Designing a nanobody against the UPF0738 protein BN1002_00961

How do you cover a greasy patch while satisfying the polar groups around it? This site on BN1002_00961, a UPF0738 protein from Bacillaceae, has strands bearing leucine, valine and tyrosine beside aspartates and asparagines, which need new hydrogen-bond partners when water leaves. All structures and binding outcomes here are computed, not measured.

Target: MKKRVLVTDSEIQNSELILKTNEAIDGLSPRGQMLVDSDQLSFVYLMEEGDEYVYILLPESVWADMKKGYDESLPVFLQAKESRIGLTGFNDELGYLAENIKGNSNYGETMAAKVETIFY

Starting nanobody: EVQLVESGGGLVQPGGSLRLSCAASGFTFDFYDDSWVRQAPGKGLEWIGRINFLGTISYNPSLKSLVTISRDNSKNTLYLQMNSLRAEDTATYYCARIEYDGGPGGGKTMDYWGQGTTVTVSS

Co-folded model of the target and the binder:
Amino acid sequence: MKKRVLVTDSEIQNSELILKTNEAIDGLSPRGQMLVDSDQLSFVYLMEEGDEYVYILLPESVWADMKKGYDESLPVFLQAKESRIGLTGFNDELGYLAENIKGNSNYGETMAAKVETIFY
Amino acid sequence: EVQLVESGGGLVQPGGSLRLSCAASGFTFDFYDDSWVRQAPGKGLEWIGRINFLGTISYNPSLKSLVTISRDNSKNTLYLQMNSLRAEDTATYYCARIEYDGGPGGGKTMDYWGQGTTVTVSS
């Protein structure tokens, strides 16, 4: 349960998707990999801090902007007060996961329905 | 090589407590969900519960009052605490890794299992 960073807001500005957090992000590096948290209805982007993983939580509230950024192939950044970090592989992973969830009863009705509504 | 090794089983008297451990290696433990399952002699598999990679826990409702699941990512270890044990809790206890959440299987299939550790509850 250690290092989690909650994204609280998003913005598309200057042809970039900006994912915003109130937590410190200095020292994090992108891993280019995404997971699904079906229990919390969230996507999770993986980062590293030294030898440890840090989980960037992407709640439903930012999915609409993620969809728009995906459709426009926008670069994606994680931003905190003093820094921002490019999230490599974000759109590729998002597209892969969304396609696996679409219409897939293995994810349960709620997760599949929300992904279908927002991403398709 | 993916490995899961259970330990901590043994003989315990009714009403006793026992903590089982499952040591994981050969994969990035932090990215996977895990489960506990048991099999009483001559019976089928009974799901005990599951803990996801972020720490959310789901229990079999019939066992929820008897067990507590936890994990320690720094030690690559999954735990099962059992209390107020009864003769009917005599079983071989297994830990299992759950397939990657985000794949076609929806993160619900147990793909690697340990060898099991046996708990015997007897007077």

Numbering runs sequentially along each chain, without an antibody scheme. Each trial is compared with the parent sequence, the best design so far, and every swap is in the binder.

Problem: Binder F29, in CDR1, has no lasting contact with the target. What does adding a hydroxyl through F29Y do?

Solution: Computed binding goes up, and the swap is kept. Y29 makes no lasting contact either, but the nanobody shifts, trading some CDR1 contacts and hydrogen-bonding its S58 to target D39. Any benefit seems indirect.

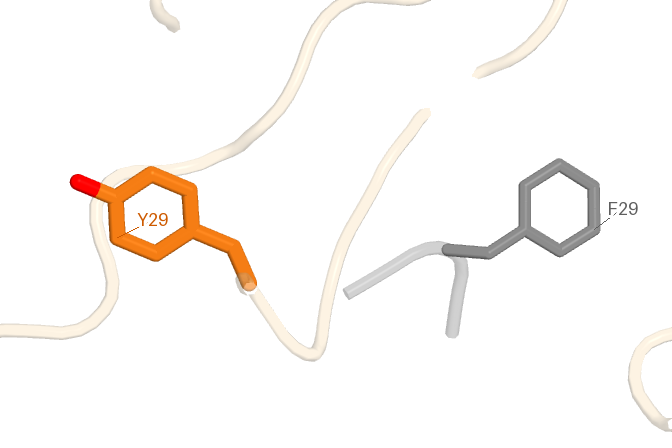
F29Y, with the old side chain gray and the new orange; target residues, blue in other close-ups, are too distant to draw. In every panel, a dashed line is a polar contact in that particular model; some don't hold up in repeat predictions, and the text doesn't count them.

Problem: In CDR3, M110 grazes target N106. Does the more polar M110N matter?

Solution: Predicted binding holds about level, so M110 stays. The asparagine brushes the same residue just as lightly.

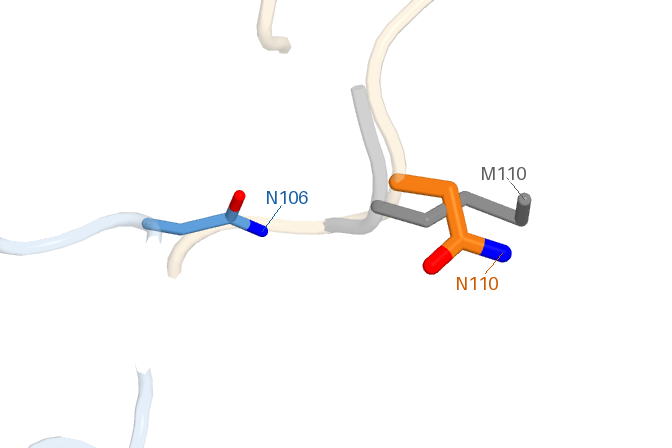
M110N beside target N106.

Problem: R50 in CDR2 forms a salt bridge with target D39. How does the shorter R50H compare?

Solution: It is expected to help and joins the parent sequence. H50 rests against target D39 and hydrogen-bonds to it, as binder N52 also picks up a bond there. Histidine may leave more room for neighbors around the carboxylate.

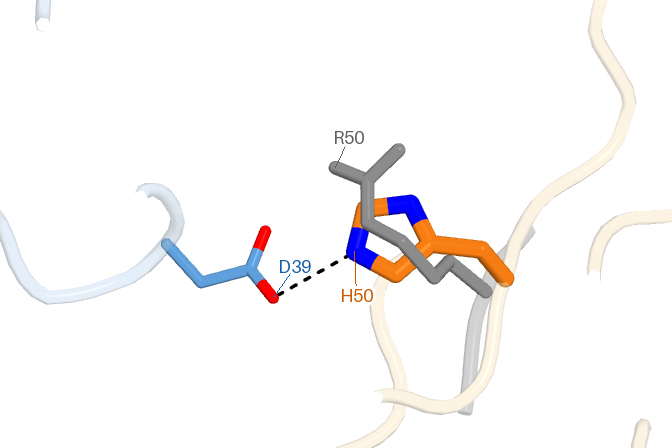
R50H beside target D39.

Problem: F53 in CDR2 lies against target L35, V36, D37, V44 and Y55. What follows from F53N?

Solution: Computed binding falls sharply, and F53 stays. The model cannot place the variant reliably; a small amide probably covers this largely hydrophobic patch poorly.

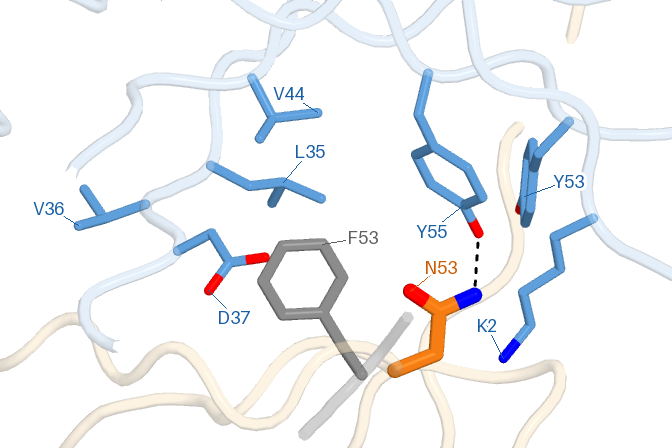
F53N among target L35, V36, D37, V44 and Y55.

Problem: K108 in CDR3 nestles against target N106 and Y107, hydrogen-bonding to both. What about K108W?

Solution: This is expected to hurt badly and is discarded. No dependable binding arrangement emerges, perhaps because a rigid indole cannot fit where the flexible lysine lies.

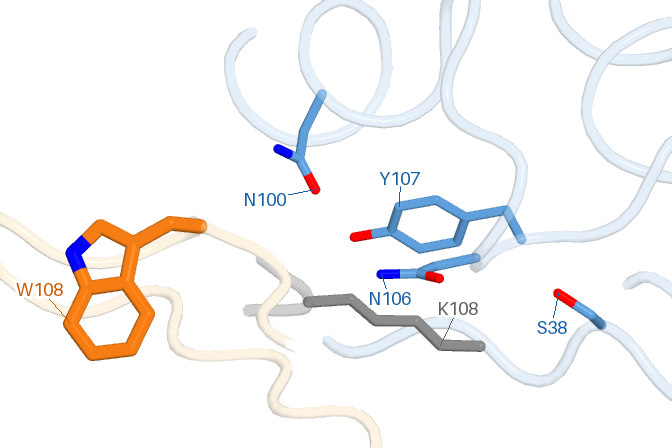
K108W with target S38, N100, N106 and Y107.

Problem: F53L puts an aliphatic side chain where the binder's ring meets the patch around target V44. How does it fare?

Solution: Predicted binding drops steeply, so F53 remains. The variant's placement is uncertain. Together with F53N, this suggests that the ring's size and shape matter beyond greasiness alone.

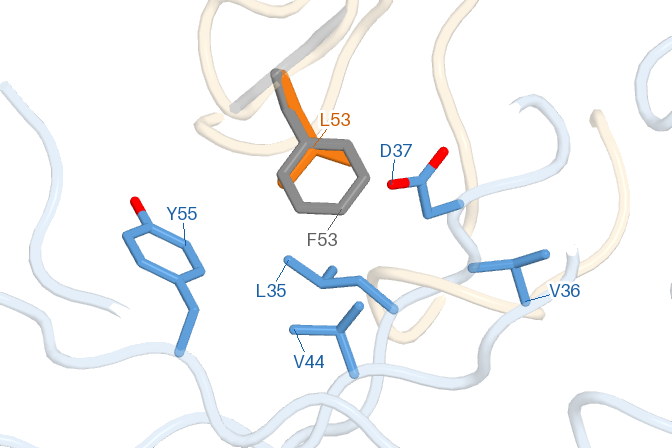
F53L with target L35, V36, D37, V44 and Y55.

Problem: G106 in CDR3 skims target Y96 and L97. What does the extra methyl of G106A do?

Solution: Computed binding goes far down, and glycine is retained. A106 only brushes target E93, while binder K108 loses its bonds to target N106 and Y107. The loop may need a conformation that glycine adopts more easily.

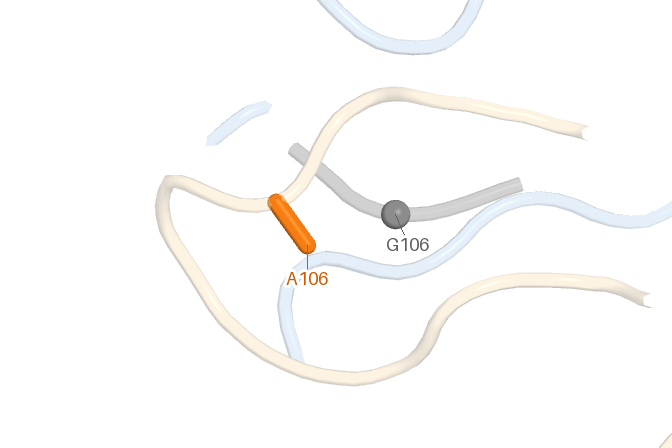
G106A, with no target residue near enough to draw.

Problem: Binder Y100 touches target L35 and bonds to the V36 backbone. Binder G106 grazes target Y96 and L97, and binder G107 grazes target L97, N100 and Y107. What if Y100P, G106L and G107T come together?

Solution: The set is expected to hurt greatly and is dropped. In a shifted pose, P100 still meets target L35, L106 has no stable partner, and T107 brushes target N104. Binder K108 again loses its bonds. A distorted loop is plausible, but no single swap can be blamed.

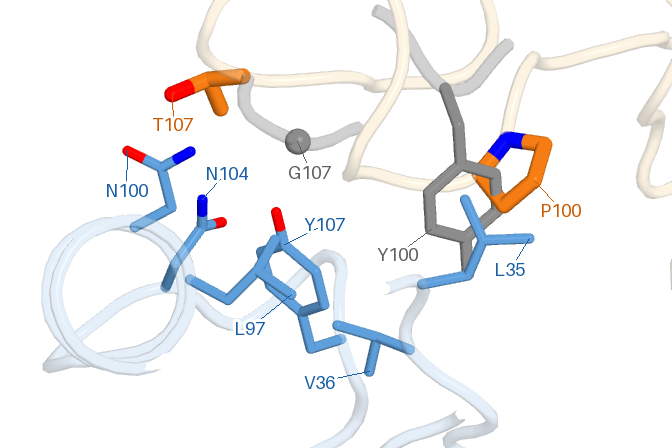
Y100P and G107T with target L35, V36, L97, N100, N104 and Y107.

Problem: F31 in CDR1 sits against target L35, L46, Y53 and Y55. How does the branched F31I compare?

Solution: Computed binding goes down, so F31 stays. Isoleucine reaches only target L35 and Y53, and binder K108 and T109 lose hydrogen bonds. The ring probably spans this surface better.

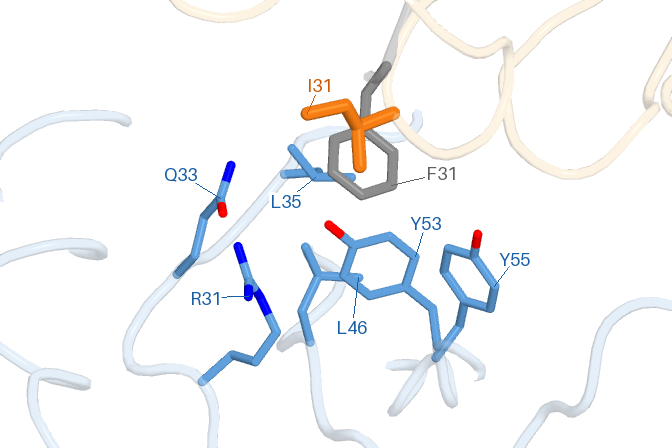
F31I with target L35, L46, Y53 and Y55.

Problem: Y100Q exchanges the binder ring that meets target L35 and bonds to the V36 backbone for an amide. What happens?

Solution: Predicted binding rises, and Q100 is carried forward. The backbone bond survives and binder Y29 gains a bond to target Q33, although the L35 packing and binder K108's bonds go. Hydrogen bonding may matter more here than a ring.

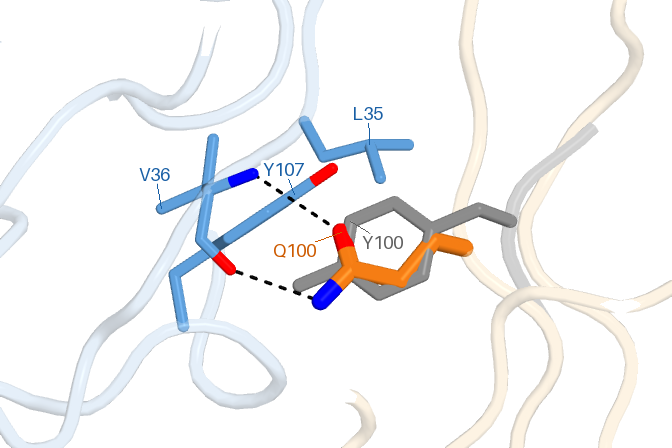
Y100Q with target L35, V36 and Y107.

Problem: T109 in CDR3 lightly contacts target N106. Does the bulkier T109Y make a difference?

Solution: Computed binding is essentially unchanged, and T109 remains. Tyrosine's contact is equally faint, and gains and losses elsewhere, mostly in CDR1, may cancel.

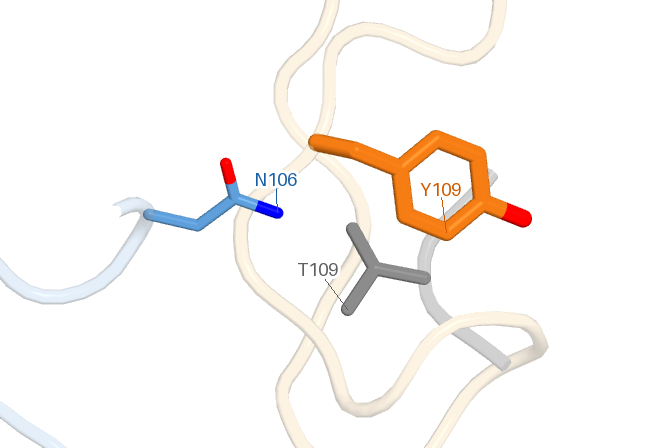
T109Y beside target N106.

Problem: D101 in CDR3 leans on target Y96 and hydrogen-bonds to target N100. What does the aromatic D101F bring?

Solution: A large loss in predicted binding rules it out. Phenylalanine finds no lasting partner, probably because it cannot supply the polar bond that holds this part of the loop.

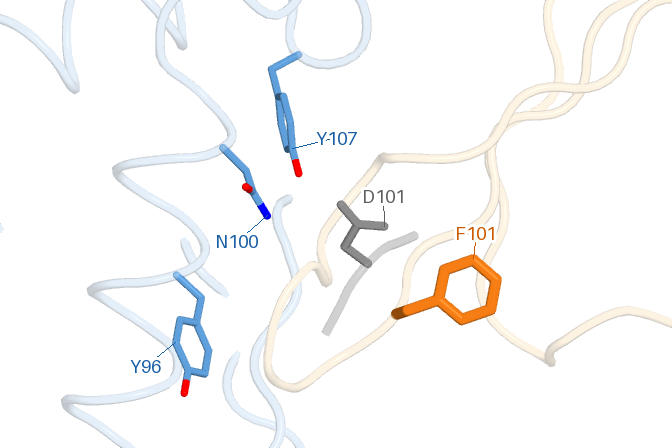
D101F with target Y96, N100 and Y107.

Problem: L54 in CDR2 touches target D37 and Y55, and its backbone bonds to target R4. Binder P104 and G107 now lack stable contacts. How do L54V, P104A and G107E fare together?

Solution: Computed binding plunges, and none is kept. The nanobody moves, with V54 against target V44 and Y55 but no longer bonded to R4. Binder A104 and E107 remain unengaged. The lost bond or an altered CDR3 shape could be responsible.

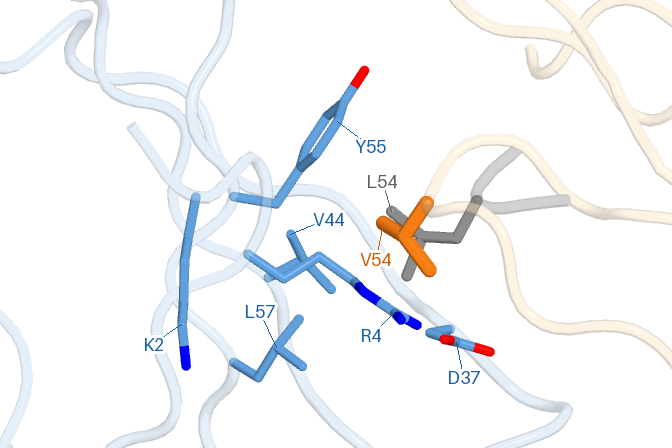
L54V with target R4, D37, V44 and Y55.

Problem: N52 in CDR2 hydrogen-bonds to target D37 and D39, binder G102 skims target Q33 and Y96, and binder P104 has no regular partner. What comes of N52S, G102A and P104Y?

Solution: They are expected to hurt severely, so the parent sequence stands. Serine may be too short for the aspartates, but without a reliable structure or separate swaps, the cause stays open.

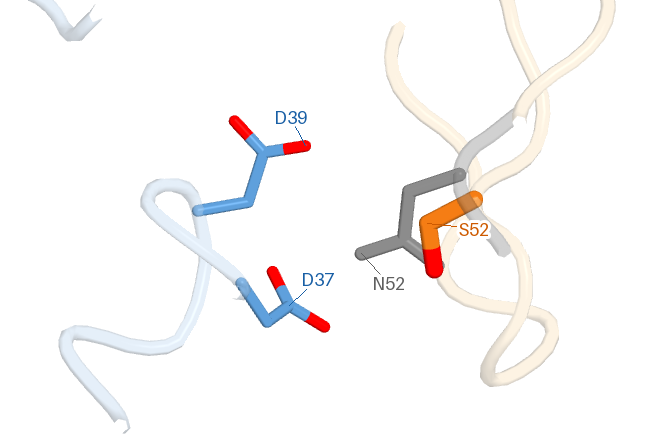
N52S with target D37 and D39.

Problem: Binder H50 hydrogen-bonds to target D39. What does the nonpolar H50L do?

Solution: Predicted binding is much weaker, and H50 stays. Leucine only grazes D39, and binder N52 and S58 lose their bonds to it too. This carboxylate appears to need a hydrogen-bond donor here.

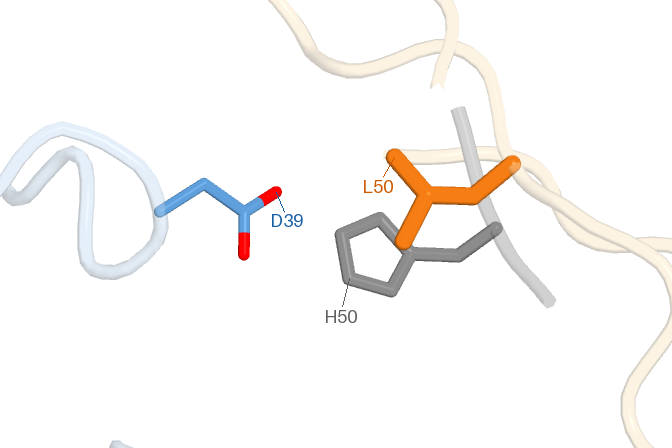
H50L beside target D39.

Problem: Binder Y29 bonds to target Q33, binder D30 touches and bonds to target Y53, and binder G102 brushes target Q33 and Y96. What about combining Y29K, D30E and G102M?

Solution: Computed binding goes up, and all are adopted. K29 lets go of target Q33, which M102 now lies against. E30 keeps its hold on target Y53 and adds a salt bridge to target R31. The pose shifts, and binder K108 bonds to target N100 and N106. The longer reach of glutamate and methionine may contribute, though the credit cannot be divided.

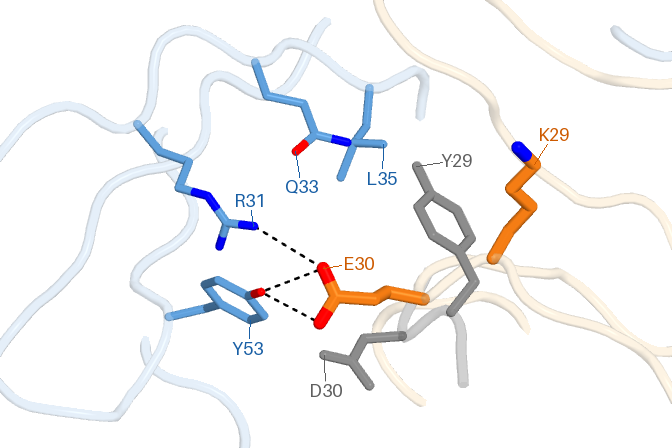
D30E and Y29K with target R31, Q33, L35 and Y53.

Problem: Binder F53 touches acidic D37 as well as L35, V36, V44 and Y55 on the target. How does the positively charged F53R fare?

Solution: It is expected to hurt greatly and is rejected. No trustworthy pose results. Burying a charge among hydrophobic groups probably costs more than pairing with D37 could repay.

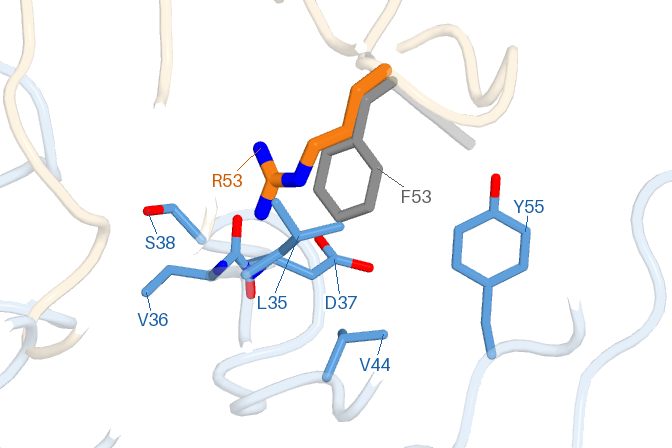
F53R with target L35, V36, D37, V44 and Y55.

The best design carries F29K, D30E, R50H, Y100Q and G102M relative to the start. Its predicted binding is far better, and its interface is modelled with confidence.

Final nanobody: EVQLVESGGGLVQPGGSLRLSCAASGFTKEFYDDSWVRQAPGKGLEWIGHINFLGTISYNPSLKSLVTISRDNSKNTLYLQMNSLRAEDTATYYCARIEQDMGPGGGKTMDYWGQGTTVTVSS

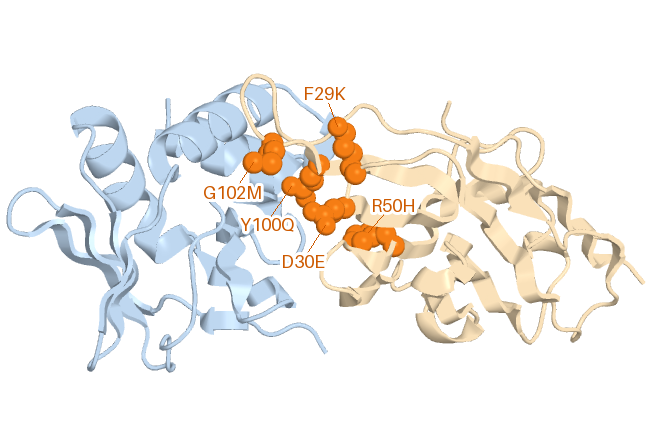
The final complex, with the target pale blue, the binder pale orange and side chains that differ from the start as orange spheres.

For this target, the predictions favor phenylalanines at binder positions 31 and especially 53, covering the patch around target L35 and Y55. They favor hydrogen-bond donors at binder 50 and 52 facing target D39, and glutamine at binder 100 facing the target V36 backbone. Binder E30 and M102 fit beside target R31 and Q33, though they are supported only as part of a group.

In CDR3, the predictions also favor keeping D101, a flexible G106, and the slender K108 against target N106 and Y107. They argue against bulky aromatics at binder 101 or 108, a nonpolar side chain at 50, and trading the ring at 53 for an aliphatic, polar or charged group.